Side-chain swaps in a minibinder against Hyphomicrobium peroxiredoxin

The target, a peroxiredoxin from Hyphomicrobium: MTQKLIIILANTDPCDGEAIGAPIVQAMVAATMSFHVEVICTGTSTKLLKSGVADKIRLKSADTRSIHDFIKEAHAAGVRFYYCSQGLDLGGLHKCDLIPECKGVVGAAHLIEAIMSPDSKVLTY

The starting binder, a helical design of 64 residues: SSFAEEMYKAFEAALKELAKQGDEKKLIKAYKFFKSFLSEYAPDYAEEIDKLFEKLMKELFKKH

Computed backbone of the complex, before any changes:
């Protein structure tokens, strides 16, 4: 039985770096413990995976590191980040628009299969 | 609780679980990763995780 942690980021506030950082840290921890970890960004949170967005989000105003730096660390730990295009931005998305740590663009079928898998535990933010 | 404290608690729980499993190699690997991360993002907790790791390694060693 493959144990999977699926973290869905749907409605994160881009002005609240700690609210974004917390689920990324949780993903990082799970990956370090050798679980299969996916972070699926959907809804308004898809913007986190677009170039230039996470670079501008800090945990604190004085921090030299960004949410993109947290994403890089989680990706290095093995976390798989996905852009979920459930009817949003379908015709306008280019590969160069996404950060390198984004593993791919997925649709509703992937999201539902991930959620409904008996091997999956799901956290939604 | 602060974000740094919540992050440290998550790392602490992970190390304790890996030690309970008796997996010395995974425990050392996780400690190195968490220590590096804490040194950058929550340095007040960097010494705290060292003390935890030392304690867990001693406990693991006693169990053989």
């Amino acid at each position: 039985m493959t144990q999977k942690l699926i973290i869905i980021l749907a409605n994160t506030d881009p002005c609240d770096g700690e609210a974004i950082g917390a689920p990324i840290v949780q993903a990082m921890v799970a990956a370090t413990m050798s679980f299969h970890v996916e972070v699926i960004c959907t809804g308004t949170s898809t913007k986190l995976l677009k170039s230039g967005v996470a670079d501008k989000i800090r945990l604190k105003s004085a921090d030299t590191r960004s949410i993109h730096d947290f994403i890089k660390e989680a990706h290095a730990a093995g976390v798989r980040f996905y852009y979920c295009s459930q009817g949003l931005d379908l015709g306008g998305l280019h590969k160069c628009d996404l950060i390198p740590e984004c593993k791919g663009v997925v649709g509703a079928a992937h999201l539902i299969e991930a959620i409904m898998s008996p091997d999956s535990k799901v956290l939604t933010y | 609780s602060s974000f740094a404290e919540e992050m440290y608690k998550a790392f602490e729980a992970a190390l304790k679980e890996l030690a309970k499993q008796g997996d010395e190699k995974k425990l050392i690997k996780a400690y190195k990763f968490f220590k590096s991360f804490l040194s950058e993002y929550a340095p007040d907790y960097a010494e705290e995780i060292d003390k935890l790791f030392e304690k867990l390694m001693k406990e693991l060693f006693k169990k053989h």

The target site is mostly helical. Its nonpolar surface includes Ala22, Val25, Met28, Val29, Met33, Leu59 and Phe70, alongside polar Thr32 and charged Arg65 and Glu73. The binder meets it with its first two helices.

All structures and outcomes here are computed predictions, not measurements, and real binding may differ. Each trial makes one or more swaps in the template, the best design so far, and is compared with it.

1. Proline goes in place of Phe3, which in the binder's first helix touches target Glu18, Gly21, Ala22, Leu59 and Phe70. With this swap, the binder is predicted to hold the target far less firmly. No reliable bound arrangement emerges, plausibly because proline removes a broad contact and can also disturb a helix.

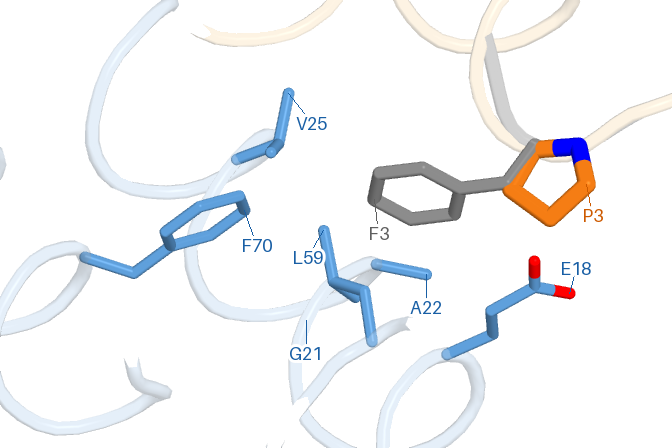
Proline (orange) in place of binder Phe3 (gray), overlaid on the template's pose, with target residues including Ala22, Leu59 and Phe70 in blue. Here and below, any dashes link polar atoms that lie close in one sampled model; the text counts only contacts that most of the models share.

2. The swap is tyrosine in place of Phe11, a first-helix residue resting against target Val25 and Val29. The modelled hold is much looser. The binder cannot be placed with confidence, which suggests that the added hydroxyl is poorly accommodated beside these nonpolar residues.

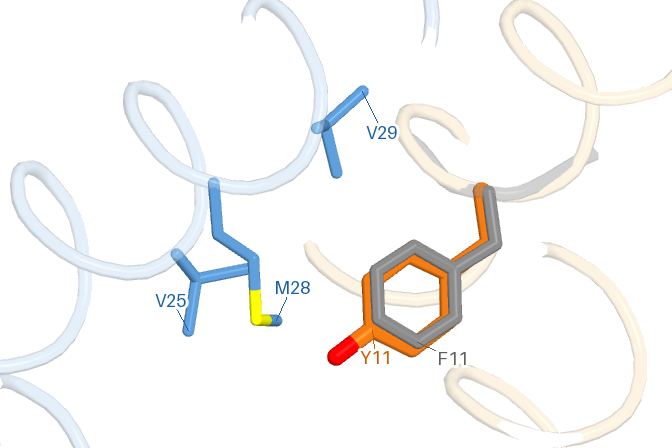
Tyrosine in place of binder Phe11, with target Val25, Met28 and Val29.

3. This trial puts isoleucine in place of Phe3, lysine in place of Phe37 and aspartate in place of Glu40. Phe3 spans its broad patch, while in the second helix Phe37 touches target Met28, Phe70 and Glu73, and Glu40 pairs with target Arg65. The predicted outcome is a loss of binding. Ile3 misses target Leu59 and Phe70, Lys37 trades nonpolar contacts for a salt bridge to target Glu73, and Asp40 brings a like charge near that glutamate. Any of the three could contribute.

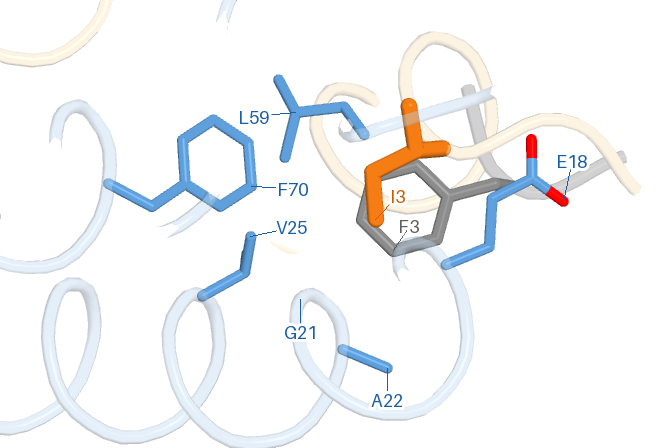
Isoleucine in place of binder Phe3, with target Glu18, Ala22, Leu59 and Phe70.

4. Arginine goes in place of Glu40, histidine in place of Tyr41 and lysine in place of Glu54. Glu40 pairs with target Arg65, Tyr41 touches target Arg65 and Phe70, and Glu54 in the third helix has no lasting target contact. For this variant, predicted binding improves, and it becomes the template. Arg40 forms a salt bridge with target Glu73, while His41 hydrogen-bonds to that glutamate and makes a backbone hydrogen bond with target Arg65. Lys54 makes no regular contact, but binder Phe3, Phe11 and Lys26 pick up target Val25, Met28 and Ser34, respectively. The new polar network is a likely explanation, though no swap is isolated.

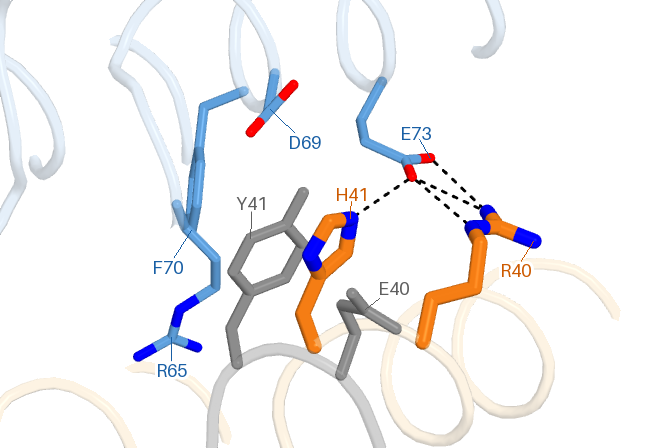
Histidine in place of binder Tyr41 and arginine in place of Glu40, with target Arg65, Phe70 and Glu73.

5. Isoleucine goes in place of Phe11, which now lies against target Met28 and Val29. Per the model, this probably boosts affinity, and the swap is carried forward. Ile11 only grazes target Val29, while binder Phe34 gains contact with target Met28. A smaller nonpolar residue may let its neighbours settle better, even as it touches less itself.

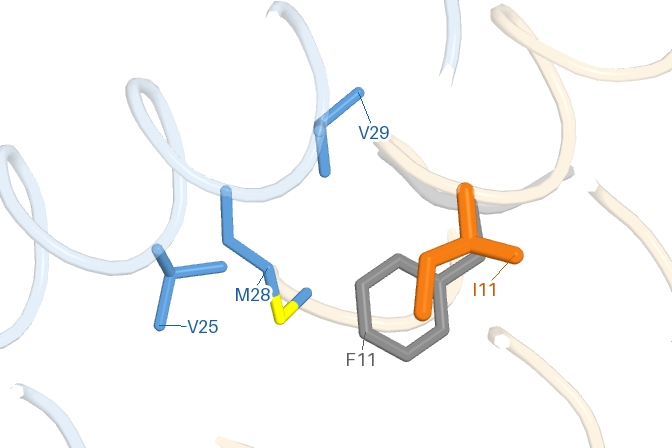
Isoleucine in place of binder Phe11, with target Val25, Met28 and Val29.

6. Arginine goes in place of Ser36, a second-helix residue with no persistent target contact. The variant is expected to bind about as strongly as the template, which is kept. Arg36 forms a salt bridge with target Glu73, perhaps adding little because binder Arg40 and His41 already engage that residue.

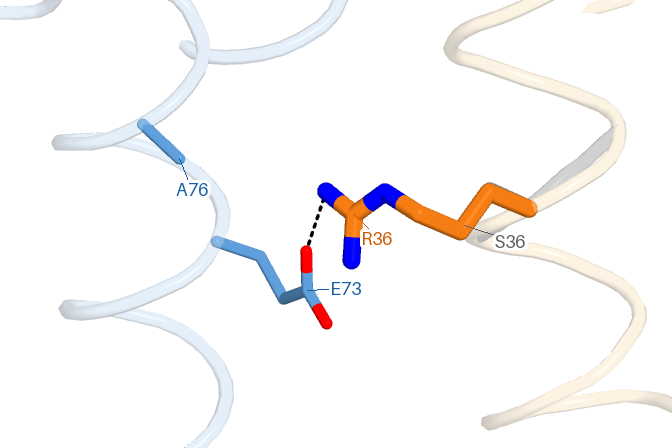
Arginine in place of binder Ser36, with target Glu73 and Ala76.

7. Lysine goes in place of Leu18, histidine in place of Phe34 and valine in place of Phe37. Leu18 touches target Met33, Phe34 covers target Met28, Val29 and Thr32, and Phe37 meets target Met28, Phe70 and Glu73. With these swaps, the binder is predicted to hold far less firmly. Lys18 and His34 hydrogen-bond to target Ser34 and Thr32, respectively, but His34 loses target Met28 and Val37 loses target Phe70. The new bonds apparently cannot offset thinning several nonpolar contacts at once.

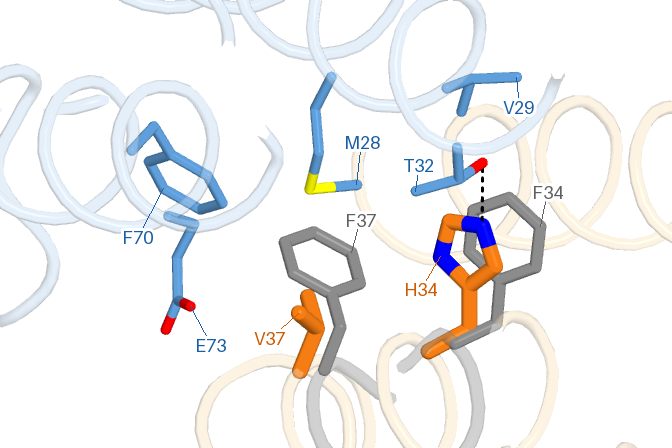
Histidine in place of binder Phe34 and valine in place of Phe37, with target Met28, Thr32 and Phe70.

8. The swaps are valine in place of Phe3, tryptophan in place of Glu17 and isoleucine in place of Leu18. Phe3 reaches from target Glu18 across to Phe70, and the other two touch target Met33. The computed hold is much looser. Both Trp17 and Ile18 keep that methionine, and Trp17 adds target Phe35, but Val3 retains only target Leu59, and binder Phe33 loses target Thr32. The shrunken contact at position 3 is a plausible contributor.

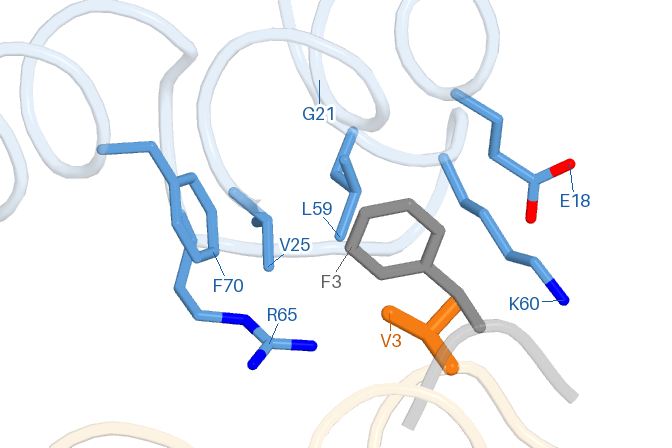
Valine in place of binder Phe3, with target Glu18, Val25, Leu59 and Phe70.

9. Lysine goes in place of Ala14, which sits in the first helix against target Met33. The predicted outcome is a large loss of binding. There is no dependable pose from which to read contacts, but a long, charged side chain probably fits badly where a methyl group meets the target.

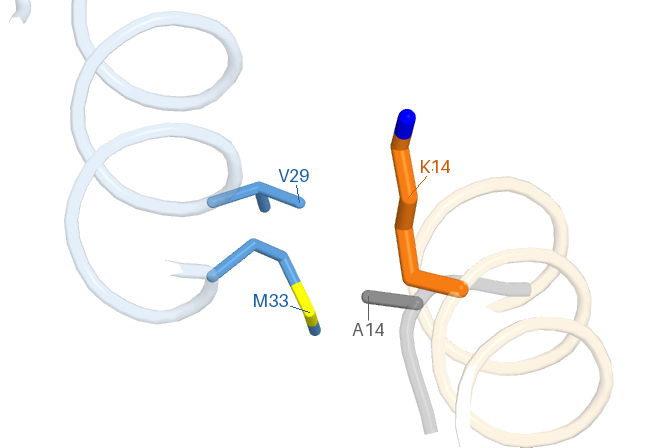
Lysine in place of binder Ala14, with target Val29 and Met33.

10. This trial puts leucine in place of Ile11, which brushes target Val29, and histidine in place of Phe37, which touches target Met28, Phe70 and Glu73. For this variant, predicted binding deteriorates sharply. His37 keeps the same partners and Leu11 skims target Met28 and Val29, but binder Phe34 loses both of those residues. Leucine may displace its neighbour, or the more polar ring may suit the patch poorly.

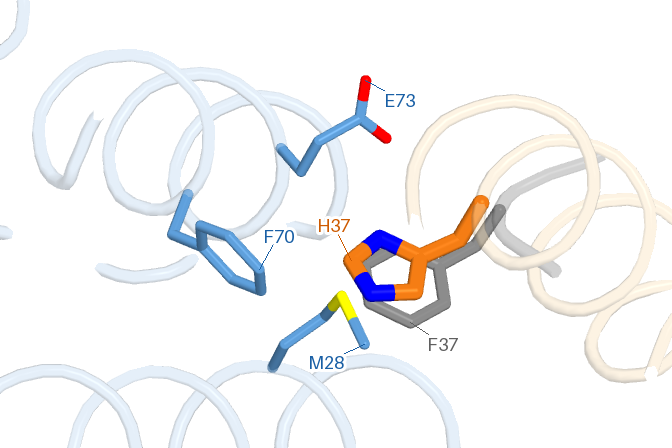
Histidine in place of binder Phe37, with target Met28, Phe70 and Glu73.

11. Leucine goes in place of Ala14 and glutamine in place of Glu17, changing two residues that touch target Met33. Per the model, the pair probably lowers affinity greatly. The binder's placement becomes uncertain. Crowding at position 14 would agree with trial 9, although the glutamine may also matter.

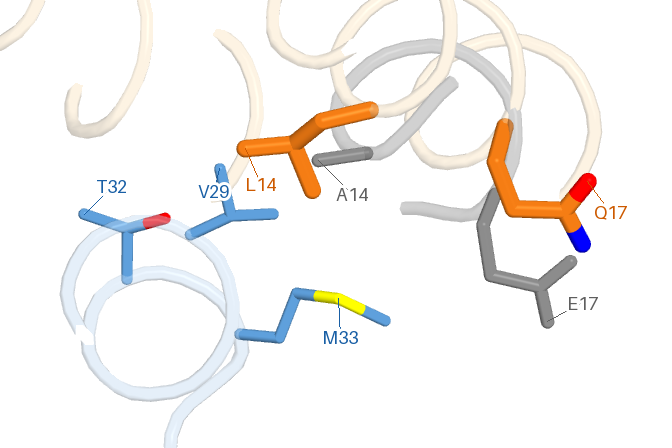
Leucine in place of binder Ala14 and glutamine in place of Glu17, with target Val29, Thr32 and Met33.

12. Leucine goes in place of Met7, a first-helix residue lying against target Val25. The variant is expected to bind far less strongly than the template. Leu7 hardly reaches that valine, and binder Phe3 loses target Glu18, Gly21 and Ala22. Methionine's flexible, unbranched chain may allow a fit that branched leucine disrupts, with effects a helical turn away.

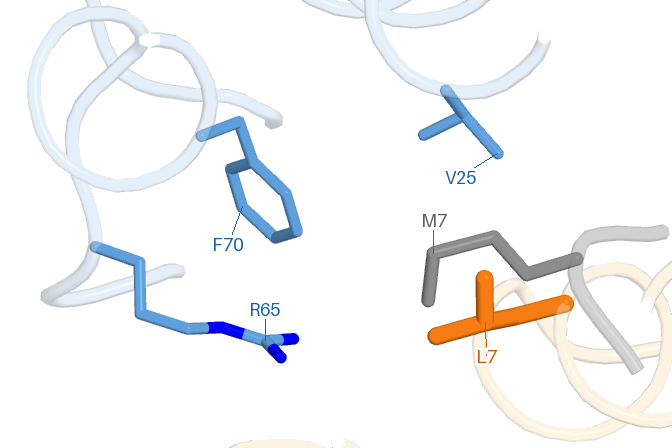
Leucine in place of binder Met7, with target Val25, Arg65 and Phe70.

13. Leucine goes in place of Phe3, whose ring touches target Glu18, Gly21, Ala22, Val25, Leu59 and Phe70. With this swap, the binder is predicted to hold less firmly. Leu3 keeps only target Leu59, and binder Phe37 loses target Phe70. Being nonpolar seems insufficient here without the reach of the flat ring.

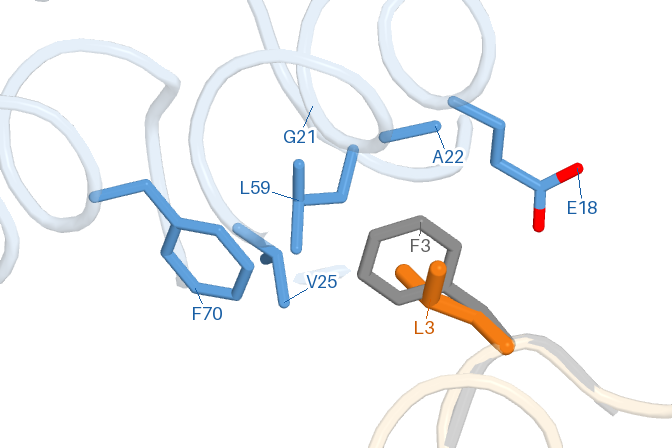
Leucine in place of binder Phe3, with target Gly21, Ala22, Leu59 and Phe70.

14. The swaps are isoleucine in place of Glu17, which touches target Met33, and tyrosine in place of His41, which touches target Phe70 and hydrogen-bonds with target Arg65 and Glu73. The modelled hold is much looser. Ile17 keeps its contact, and Tyr41 keeps its neighbours and adds target Asp69, but the hydrogen bonds vanish and binder Phe3 loses target Val25. Those bonds may be worth more than extra surface, though isoleucine could share the cost.

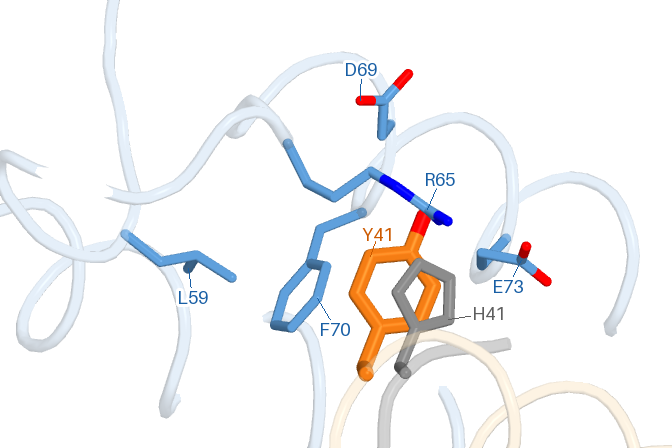
Tyrosine in place of binder His41, with target Arg65, Asp69, Phe70 and Glu73.

15. Leucine goes in place of Ala10, which just reaches target Val29, and asparagine in place of Phe34, which covers target Met28, Val29 and Thr32. The predicted outcome is a gain in binding, and both swaps enter the template. Leu10 lies against target Val25, Gln26 and Val29, and Asn34 hydrogen-bonds to target Thr32. Binder Ala30 also gains that threonine, while Phe3 loses target Val25. The swaps may be complementary, with leucine covering nonpolar surface from the first helix as asparagine supplies a polar partner from the second.

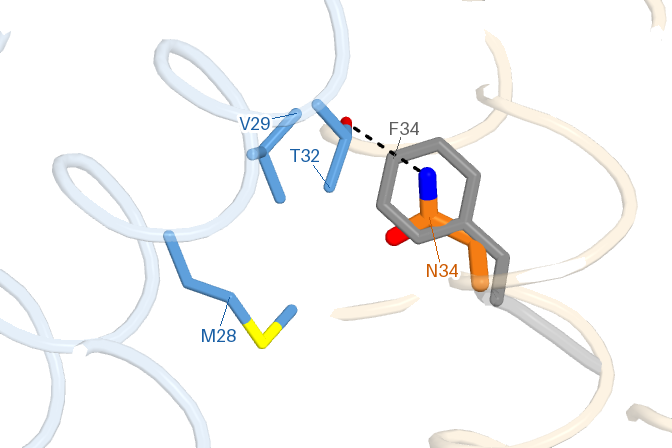
Asparagine in place of binder Phe34, with target Met28, Val29 and Thr32.

16. This trial puts glutamate in place of Leu10, arginine in place of Ala14 and tryptophan in place of Phe33. Leu10 touches target Val25, Gln26 and Val29, Ala14 meets target Met33, and Phe33 contacts target Met28, Thr32, Ala76 and Ala77. For this variant, predicted binding deteriorates greatly. No trustworthy complex emerges. Charges facing nonpolar surface and added bulk are both possible causes.

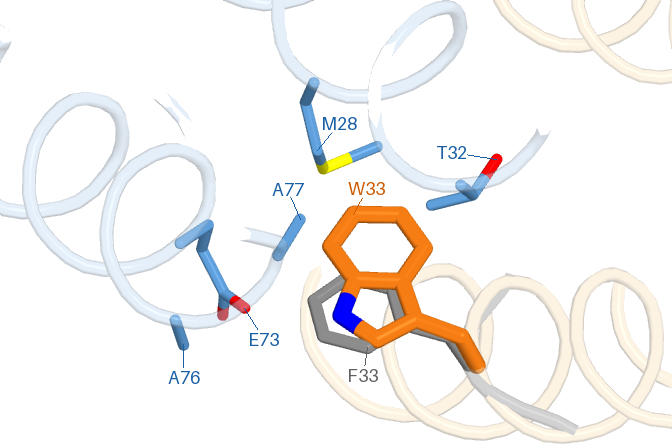
Tryptophan in place of binder Phe33, overlaid on the template's pose, with target Met28, Thr32, Ala76 and Ala77.

17. Valine goes in place of Ile11, which grazes target Val29, and leucine in place of Ala14, which touches target Met33. Per the model, affinity probably falls steeply. The binder has no well-defined position on the target. This happens with every enlargement of Ala14 tried, pointing to limited room, although valine's effect is not separated.

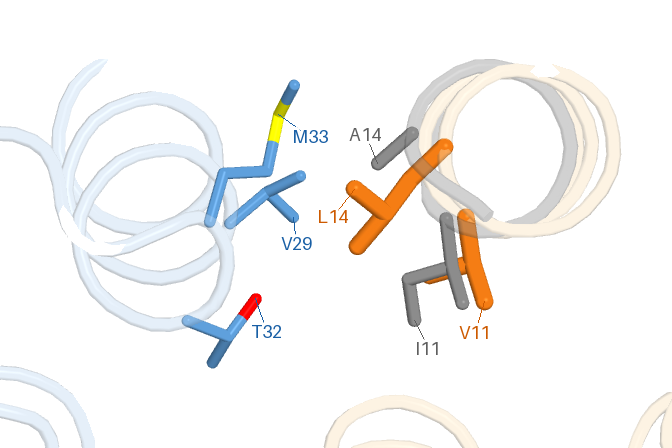
Leucine in place of binder Ala14 and valine in place of Ile11, with target Val29, Thr32 and Met33.

18. Methionine goes in place of Lys63, a third-helix residue without regular target contact. The variant is expected to bind about as strongly as the template, which stays. Met63 also makes no lasting contact, probably explaining the lack of effect.

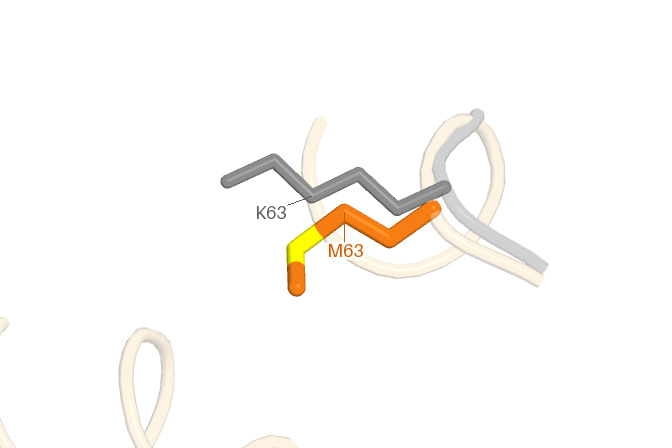
Methionine in place of binder Lys63, with no target residue near enough to draw.

19. Valine goes in place of Leu10, methionine in place of Ala30 and alanine in place of Arg40. Leu10 touches target Val25, Gln26 and Val29, Ala30 meets target Thr32, and Arg40 pairs with target Glu73. With these swaps, the binder is predicted to hold far less firmly. Its pose is too uncertain to give contacts. Shorter reach at position 10, crowding at 30 and removal of the salt bridge could each contribute.

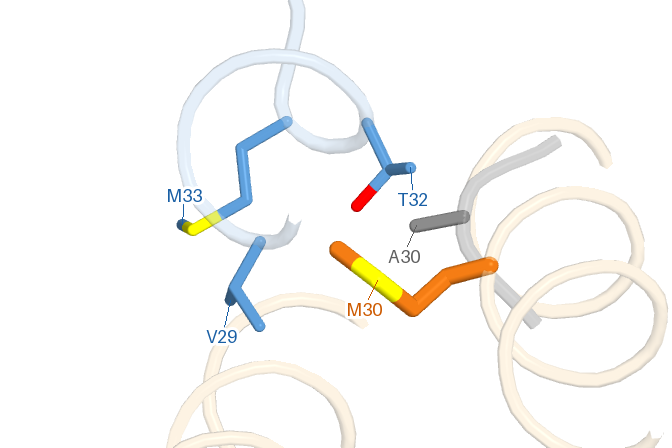
Methionine in place of binder Ala30, with target Val29, Thr32 and Met33.

The best design overall is the template from trial 15: SSFAEEMYKLIEAALKELAKQGDEKKLIKAYKFNKSFLSRHAPDYAEEIDKLFKKLMKELFKKH

It carries Leu10, Ile11, Asn34, Arg40, His41 and Lys54. Its interface is modelled with confidence, and it is predicted to bind far better than the starting design.

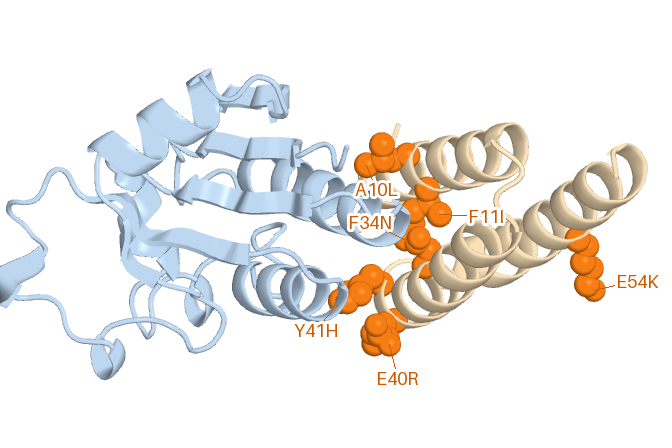
The final complex, with the target pale blue, the binder pale orange and side chains that differ from the start as orange spheres.

Against this target, the predictions favor closely fitted nonpolar side chains along the binder's first helix: a phenylalanine ring at 3, flexible methionine at 7, isoleucine over an aromatic residue at 11, and small alanine at 14 against target Met33. On the second helix they favor keeping Phe33 and Phe37 over target Met28, although those rings are only changed alongside other swaps.

They also favor polar partners for the target's polar groups. Binder Arg40 and His41 engage target Glu73 and Arg65, and binder Asn34 meets target Thr32 while Leu10 covers the nearby valines. The evidence supports these as combinations, and Lys54 has no demonstrated role of its own.

The predictions argue against bulk or charge at binder position 14, smaller residues at 3, leucine at 7 and tyrosine at 11. They show little return from a further salt bridge to target Glu73 or from the swap at binder position 63, away from the interface.